Biochemist: Which surface of the target, RNase III from Penicillium, does this nanobody cover?

Target sequence: MSYPPGEEIPYTFEDESLRDEALEAASAFSKPEGNKRLALIGDAVLRLILYMHGYVRGWSTEQMSDLQSKIVGTNVNLVLVGFHRGLDRVIRPNPAQNYVQERLMATTMEAIIGAVYLDSGEDIVVTRQFIVDLGLLPDLPE

Starting nanobody: DVQLQASGGGSVQAGGSLRLSCVASQNIDDFFFLGWYRQVPGSQRERVALIHKEVTLYAGSVEGRFTISRDNAKNSIYLQMNNLKPEDSAVYYCRAADHDEYWGQGTQVTVSS

Co-folded model of the target and the binder:
Amino acid sequence: MSYPPGEEIPYTFEDESLRDEALEAASAFSKPEGNKRLALIGDAVLRLILYMHGYVRGWSTEQMSDLQSKIVGTNVNLVLVGFHRGLDRVIRPNPAQNYVQERLMATTMEAIIGAVYLDSGEDIVVTRQFIVDLGLLPDLPE
Amino acid sequence: DVQLQASGGGSVQAGGSLRLSCVASQNIDDFFFLGWYRQVPGSQRERVALIHKEVTLYAGSVEGRFTISRDNAKNSIYLQMNNLKPEDSAVYYCRAADHDEYWGQGTQVTVSS
Repeated sequence: MSYPPGEEIPYTFEDESLRDEALEAASAFSKPEGNKRLALIGDAVLRLILYMHGYVRGWSTEQMSDLQSKIVGTNVNLVLVGFHRGLDRVIRPNPAQNYVQERLMATTMEAIIGAVYLDSGEDIVVTRQFIVDLGLLPDLPE
Repeated sequence: DVQLQASGGGSVQAGGSLRLSCVASQNIDDFFFLGWYRQVPGSQRERVALIHKEVTLYAGSVEGRFTISRDNAKNSIYLQMNNLKPEDSAVYYCRAADHDEYWGQGTQVTVSS
């Protein structure tokens, strides 16, 4: 059930600095924003991908909003998938914390999506496939 | 303020079993995440098991040997630890989280070879 070390992120970065930034918690001393800027990008990209899924299938706005709530809205799904991938092994938490808390996991999941989007050259198709490979999107109904 | 009281630790031989219990001072349905962590002196605290509703996740090193469960009527979570190994020796902490997080005070597990 758990993924082996080195398989936490099913994407090979061209720019490793994006990967490093995505995995860094905010810290008052060295990284005041950490991965939060990438997380803003990733949140937007993930929501766009989910809305486009429903739009091309003719879903109502209620159906489209329900999918958003399930995948993103409570952070619970992001956290469970992130721990399942073993991302807590590679995240660099705030030194004062000594563990990866749920809020940091959710933010980091969005930051990694943002980093893949930027690293791929803002390629929504590549990013959607990454989100699928990550295990974040369940089998979506037609 | 939420209080978590962990118990059930002890000394066992390798291959043995222990069951940890953690009792919360309020309804455990109030929390998004319930779990067990462990720590060896000088190391980071390690996630052992996590539960949300019926979904359970385990660290790779304990998968297949440990089982997390909950009993809402007793406001309790449990960790059944089977086929224990010396590397499982640690202080085990239960944790409950919603917007805030709460920790038990820990219970020592010692596994001798």

Structural biologist: Mainly a helical face bearing the target's V76, V79, L80 and F83, along with nearby acidic residues and loops. All structures and effects here are computed predictions, with no binding measurements behind them. Numbering is sequential along each chain and follows no antibody scheme.

Biochemist: Does L57P raise, lower or preserve binding?

Structural biologist: It is predicted to raise it greatly, and becomes the running best. In CDR2, L57 touches the target's L80, F83 and H84; proline keeps only F83. The binder's V55 gains packing on target L80 and its E63 on target S2, while its E101 loses packing on target Y99. Proline restricts the backbone, so it may settle CDR2 into a better fit.

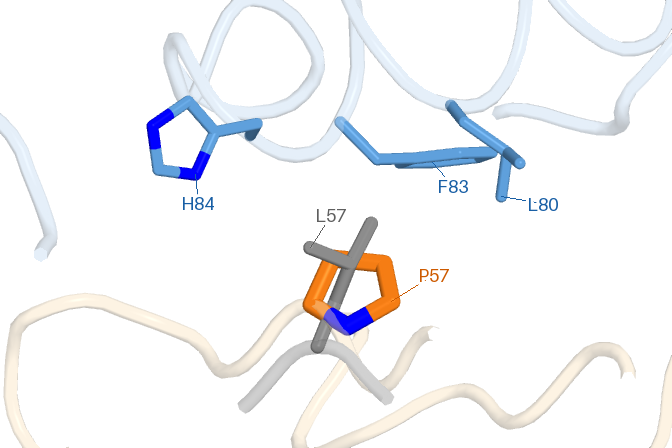
L57P beside target L80, F83 and H84, with the old side chain gray, the new one orange and target residues blue. Dashes in these pictures mark polar contacts in a single prediction; the text counts only contacts that most of the models share.

Biochemist: If we make F33I, do we lose affinity?

Structural biologist: Yes, predicted affinity falls. In CDR1, F33 lies against the target's V79, L80 and E102. The smaller isoleucine reaches only E102, and new contacts from binder F32 to target V76 and E102 apparently don't compensate.

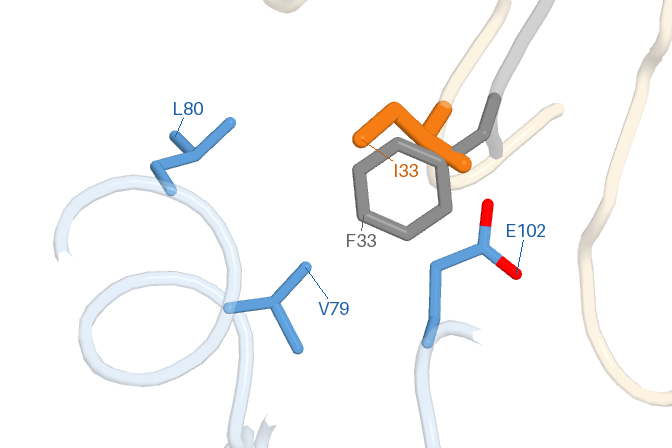
F33I with target V79, L80 and E102.

Biochemist: What's the verdict on L50V with P57M?

Structural biologist: Unfavorable: much weaker predicted binding. Both original CDR2 residues rest on target F83, and the candidate has no reliable placement. Shortening one and freeing the other's backbone may disrupt that packing, but their effects can't be separated.

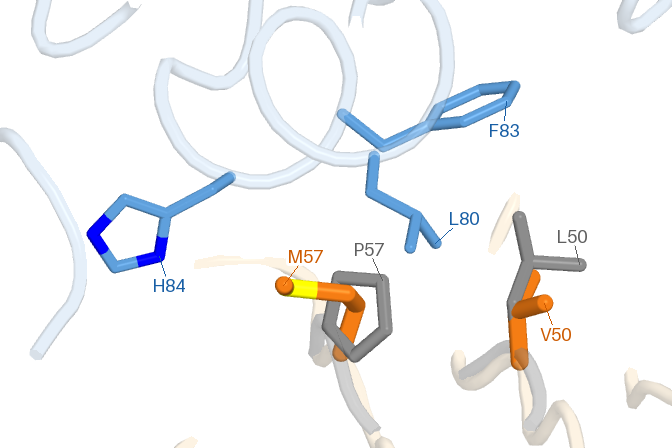
L50V and P57M laid onto the earlier design's pose, with target L80, F83 and H84.

Biochemist: Should F33K go into affinity maturation?

Structural biologist: No; it is predicted to undermine binding severely, leaving no trustworthy pose. Putting a charge where the ring meets the target's nonpolar V79 and L80 probably costs more than any attraction to its E102 returns.

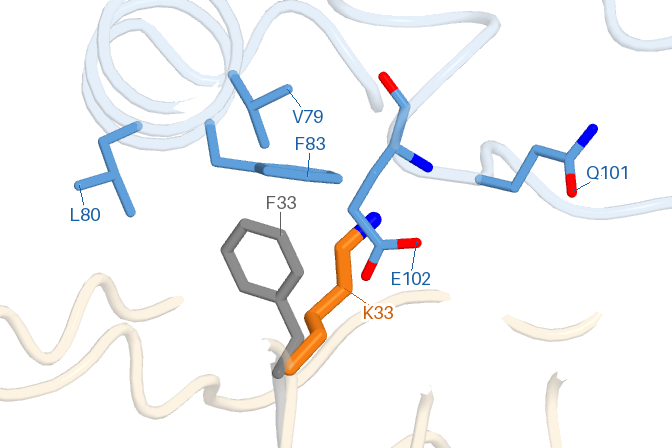
F33K laid onto the earlier design's pose, with target V79, L80, F83, Q101 and E102.

Biochemist: True or false: combining F33S, L50M, H52V and P57F would cost some binding.

Structural biologist: True, the prediction is a loss. S33 hydrogen-bonds to target E102 but gives up V79 and L80, while V52 in CDR2 keeps target L80 and loses V76. M50 retains target F83, and F57 extends from it to L80 and H84. Binder F32 picks up target V76, V79 and E102, but the binder's R47 and E63 lose hydrogen bonds to the target backbone. No single mutation can take all the blame.

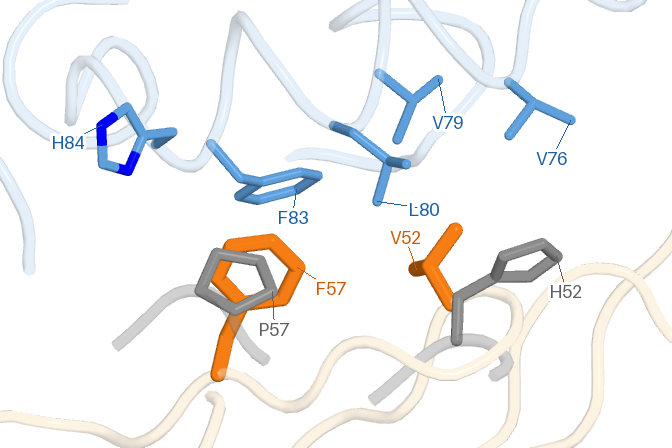
P57F and H52V with target V76, V79, L80, F83 and H84.

Biochemist: Is F33W a help, a hindrance or neither?

Structural biologist: A major hindrance to modelled binding, with no dependable pose. Tryptophan stays aromatic, but may be too bulky for phenylalanine's place against target V79, L80 and E102.

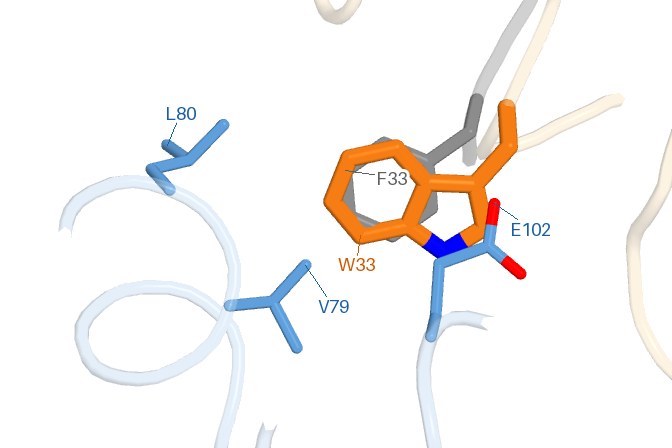
F33W with target V79, L80 and E102.

Biochemist: Do I28L, F33L, V55K and P57V together raise, lower or preserve binding?

Structural biologist: They lower predicted binding sharply. I28 in CDR1 has no consistent target contact, but F33, V55 and P57 together cover the target's V79, L80 and F83. Changing them all may disturb that cover, though the placement is too uncertain to identify a cause.

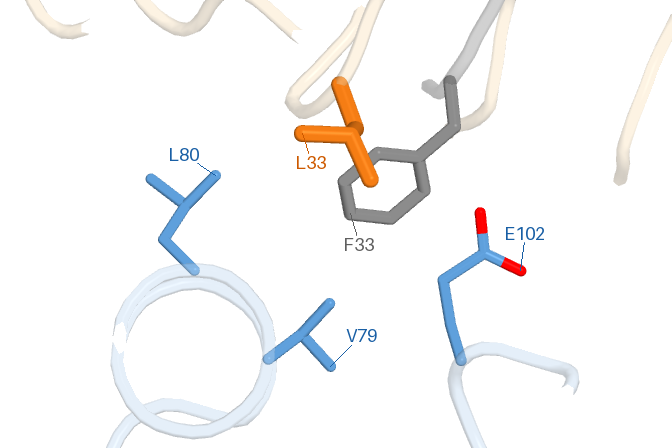
F33L with target V79, L80 and E102.

Biochemist: Do we lose affinity with H52R?

Structural biologist: Yes, computed affinity falls steeply. H52 sits against the target's V76 and L80. A long, charged arginine plausibly suits that greasy patch poorly, and no convincing pose emerges.

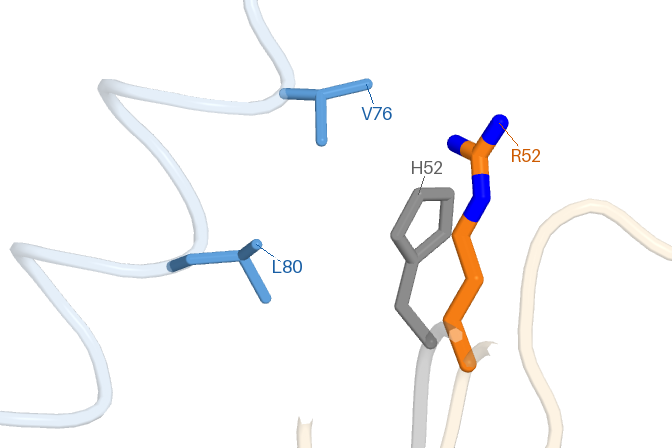
H52R laid onto the earlier design's pose, with target V76 and L80.

Biochemist: What's the verdict on L50M alone?

Structural biologist: Unfavorable: weaker predicted binding. Methionine keeps leucine's contact with target F83 and adds E102, so the contacts don't explain the loss. Its greater flexibility may carry a cost.

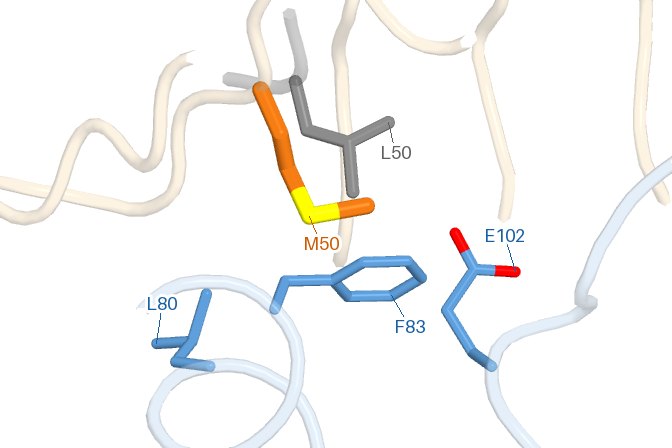
L50M with target L80, F83 and E102.

Biochemist: Should P57I with A97I go forward?

Structural biologist: No; the pair is expected to weaken binding greatly, and cannot be placed with confidence. P57 rests on target F83, while A97 in CDR3 only grazes target E102. Lost rigidity or crowding near that glutamate could be responsible.

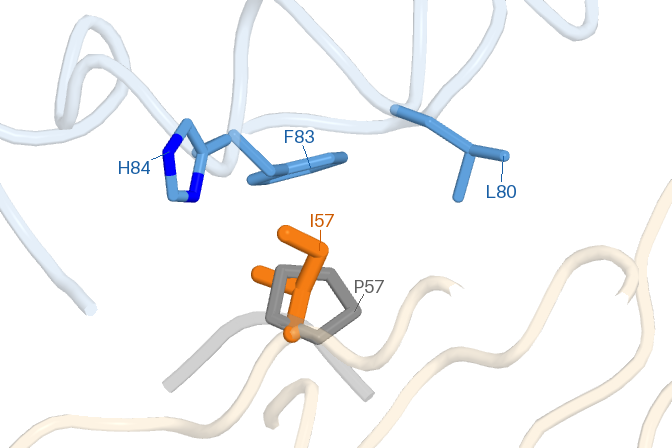
P57I with target L80, F83 and H84.

Biochemist: True or false: R95I would cost binding.

Structural biologist: True, the predicted loss is large. In CDR3, R95 forms a salt bridge with target E102, which isoleucine cannot make. No reliable pose remains, suggesting that this charge pair anchors the binder.

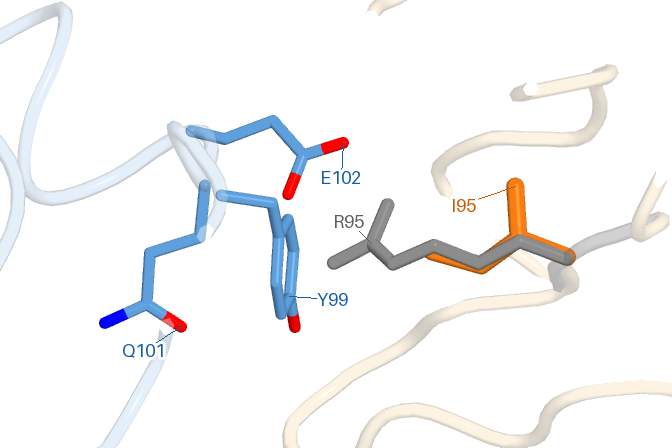
R95I laid onto the earlier design's pose, with target Y99, Q101 and E102.

Biochemist: Would you call A59N a help, a hindrance or neither?

Structural biologist: A help to predicted binding, so it joins L57P in the running best. Neither residue at this CDR2 position touches the target consistently, leaving the gain unexplained by contacts.

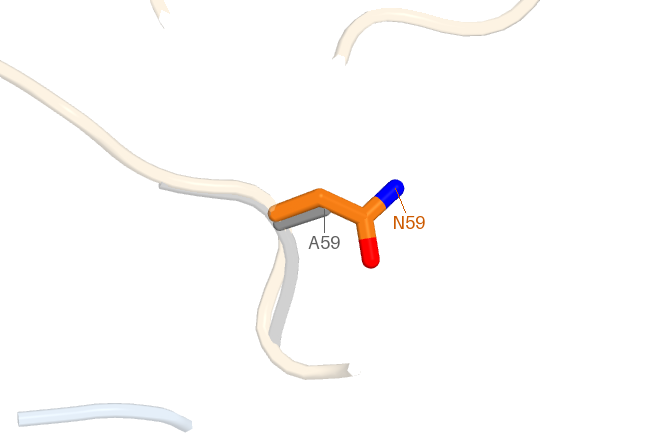
A59N, with no target residue close enough to draw.

Biochemist: Does F32R with A97S raise, lower or preserve binding?

Structural biologist: It raises modelled binding, and both mutations enter the running best. Neither old residue holds a steady contact. Now R32 in CDR1 hydrogen-bonds to the backbone of target T74, S97 hydrogen-bonds to target E102, and binder F33 gains target V76. Either new donor, or both, could account for the improvement.

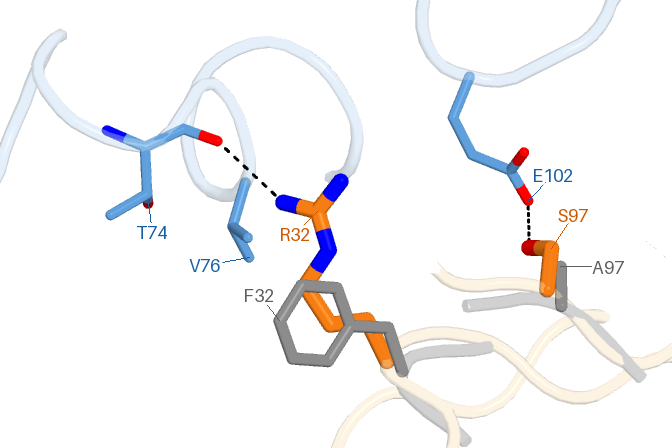
F32R and A97S with target T74, V76 and E102.

Biochemist: If we make D98N, do we lose affinity?

Structural biologist: Yes, predicted affinity falls. This removes a negative charge from CDR3, but neither side chain steadily engages the target, so the contacts offer no explanation.

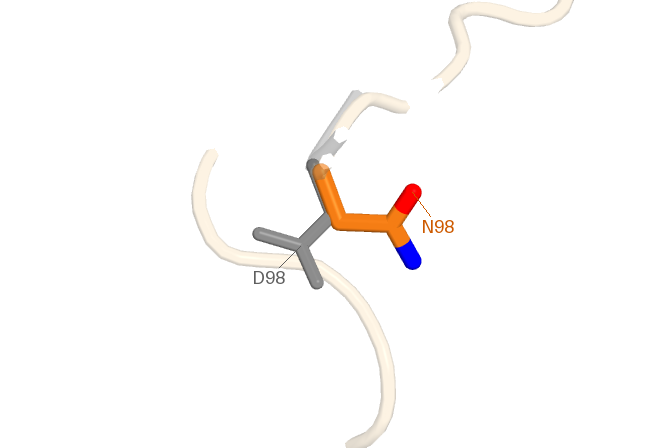
D98N, with no target residue near enough to show.

Biochemist: What's the verdict on L50I with V55M?

Structural biologist: Unfavorable: weaker computed binding. Binder position 50 still meets target F83, and 55 still meets target L80. Side-chain shape may matter, but the unchanged partners don't reveal the cause.

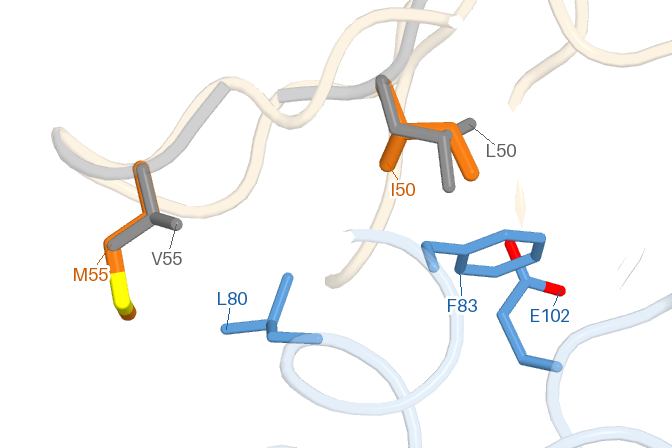
L50I and V55M with target L80, F83 and E102.

Biochemist: Should F33I, K53E, V55K and H99D go into maturation together?

Structural biologist: Yes; they are predicted to boost binding, and all join the running best. I33 keeps target V79 and E102 but loses V76. K55 touches target L80 as valine does, presumably through its hydrocarbon stem. Positions 53 in CDR2 and 99 in CDR3 lack steady contacts before and after. Binder P57 gains target H84 and binder R95 adds packing on target E102, while R32 loses its hydrogen bond to target T74 and binder Q44 its contact with target P93. F33I loses alone in an earlier background, so context seems to matter, and no single mutation earns the credit.

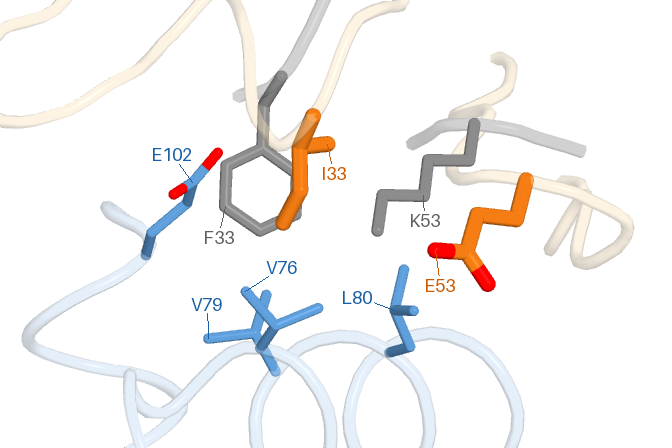
F33I and K53E with target V76, V79, L80 and E102.

Biochemist: Which candidate is best overall?

Structural biologist: That one, with a confident interface and far better predicted binding than the start. It carries F32R, F33I, K53E, V55K, L57P, A59N, A97S and H99D.

Final sequence: DVQLQASGGGSVQAGGSLRLSCVASQNIDDFRILGWYRQVPGSQRERVALIHEEKTPYNGSVEGRFTISRDNAKNSIYLQMNNLKPEDSAVYYCRASDDDEYWGQGTQVTVSS

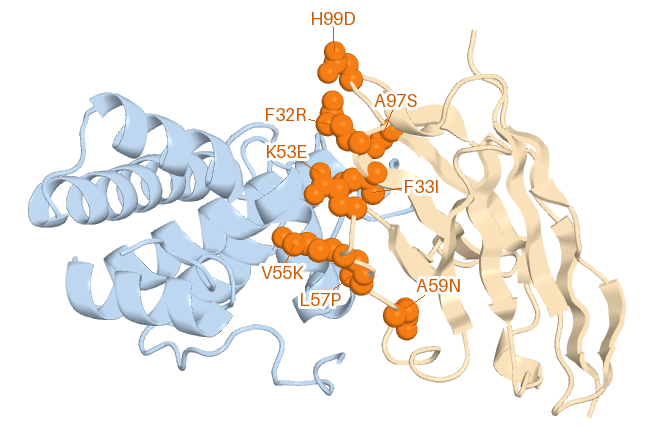
The final complex, with the target pale blue, the binder pale orange and side chains that differ from the start as orange spheres.

Biochemist: So what does this target want from a binder?

Structural biologist: The predictions favor close packing over the target's V76, V79, L80 and F83. The binder supplies this with L50, H52, P57 and phenylalanine or, in suitable company, isoleucine at 33, supported by R32 and K55. Proline at 57 gives the largest isolated gain.

Around that patch, they favor polar partners: R95 for target E102, with a small donor at 97, although S97 is only seen alongside R32. The binder's framework contributes too, pairing R47 with target F83 and D88, R45 with the backbone of target N98, E63 with target M1 and S2, and W103 with target Y99; no candidate varies these positions.

The predictions argue against lysine or tryptophan at binder position 33, arginine at 52, methionine at 50, isoleucine at 95 and asparagine at 98. They also show that an extra contact need not mean a better fit.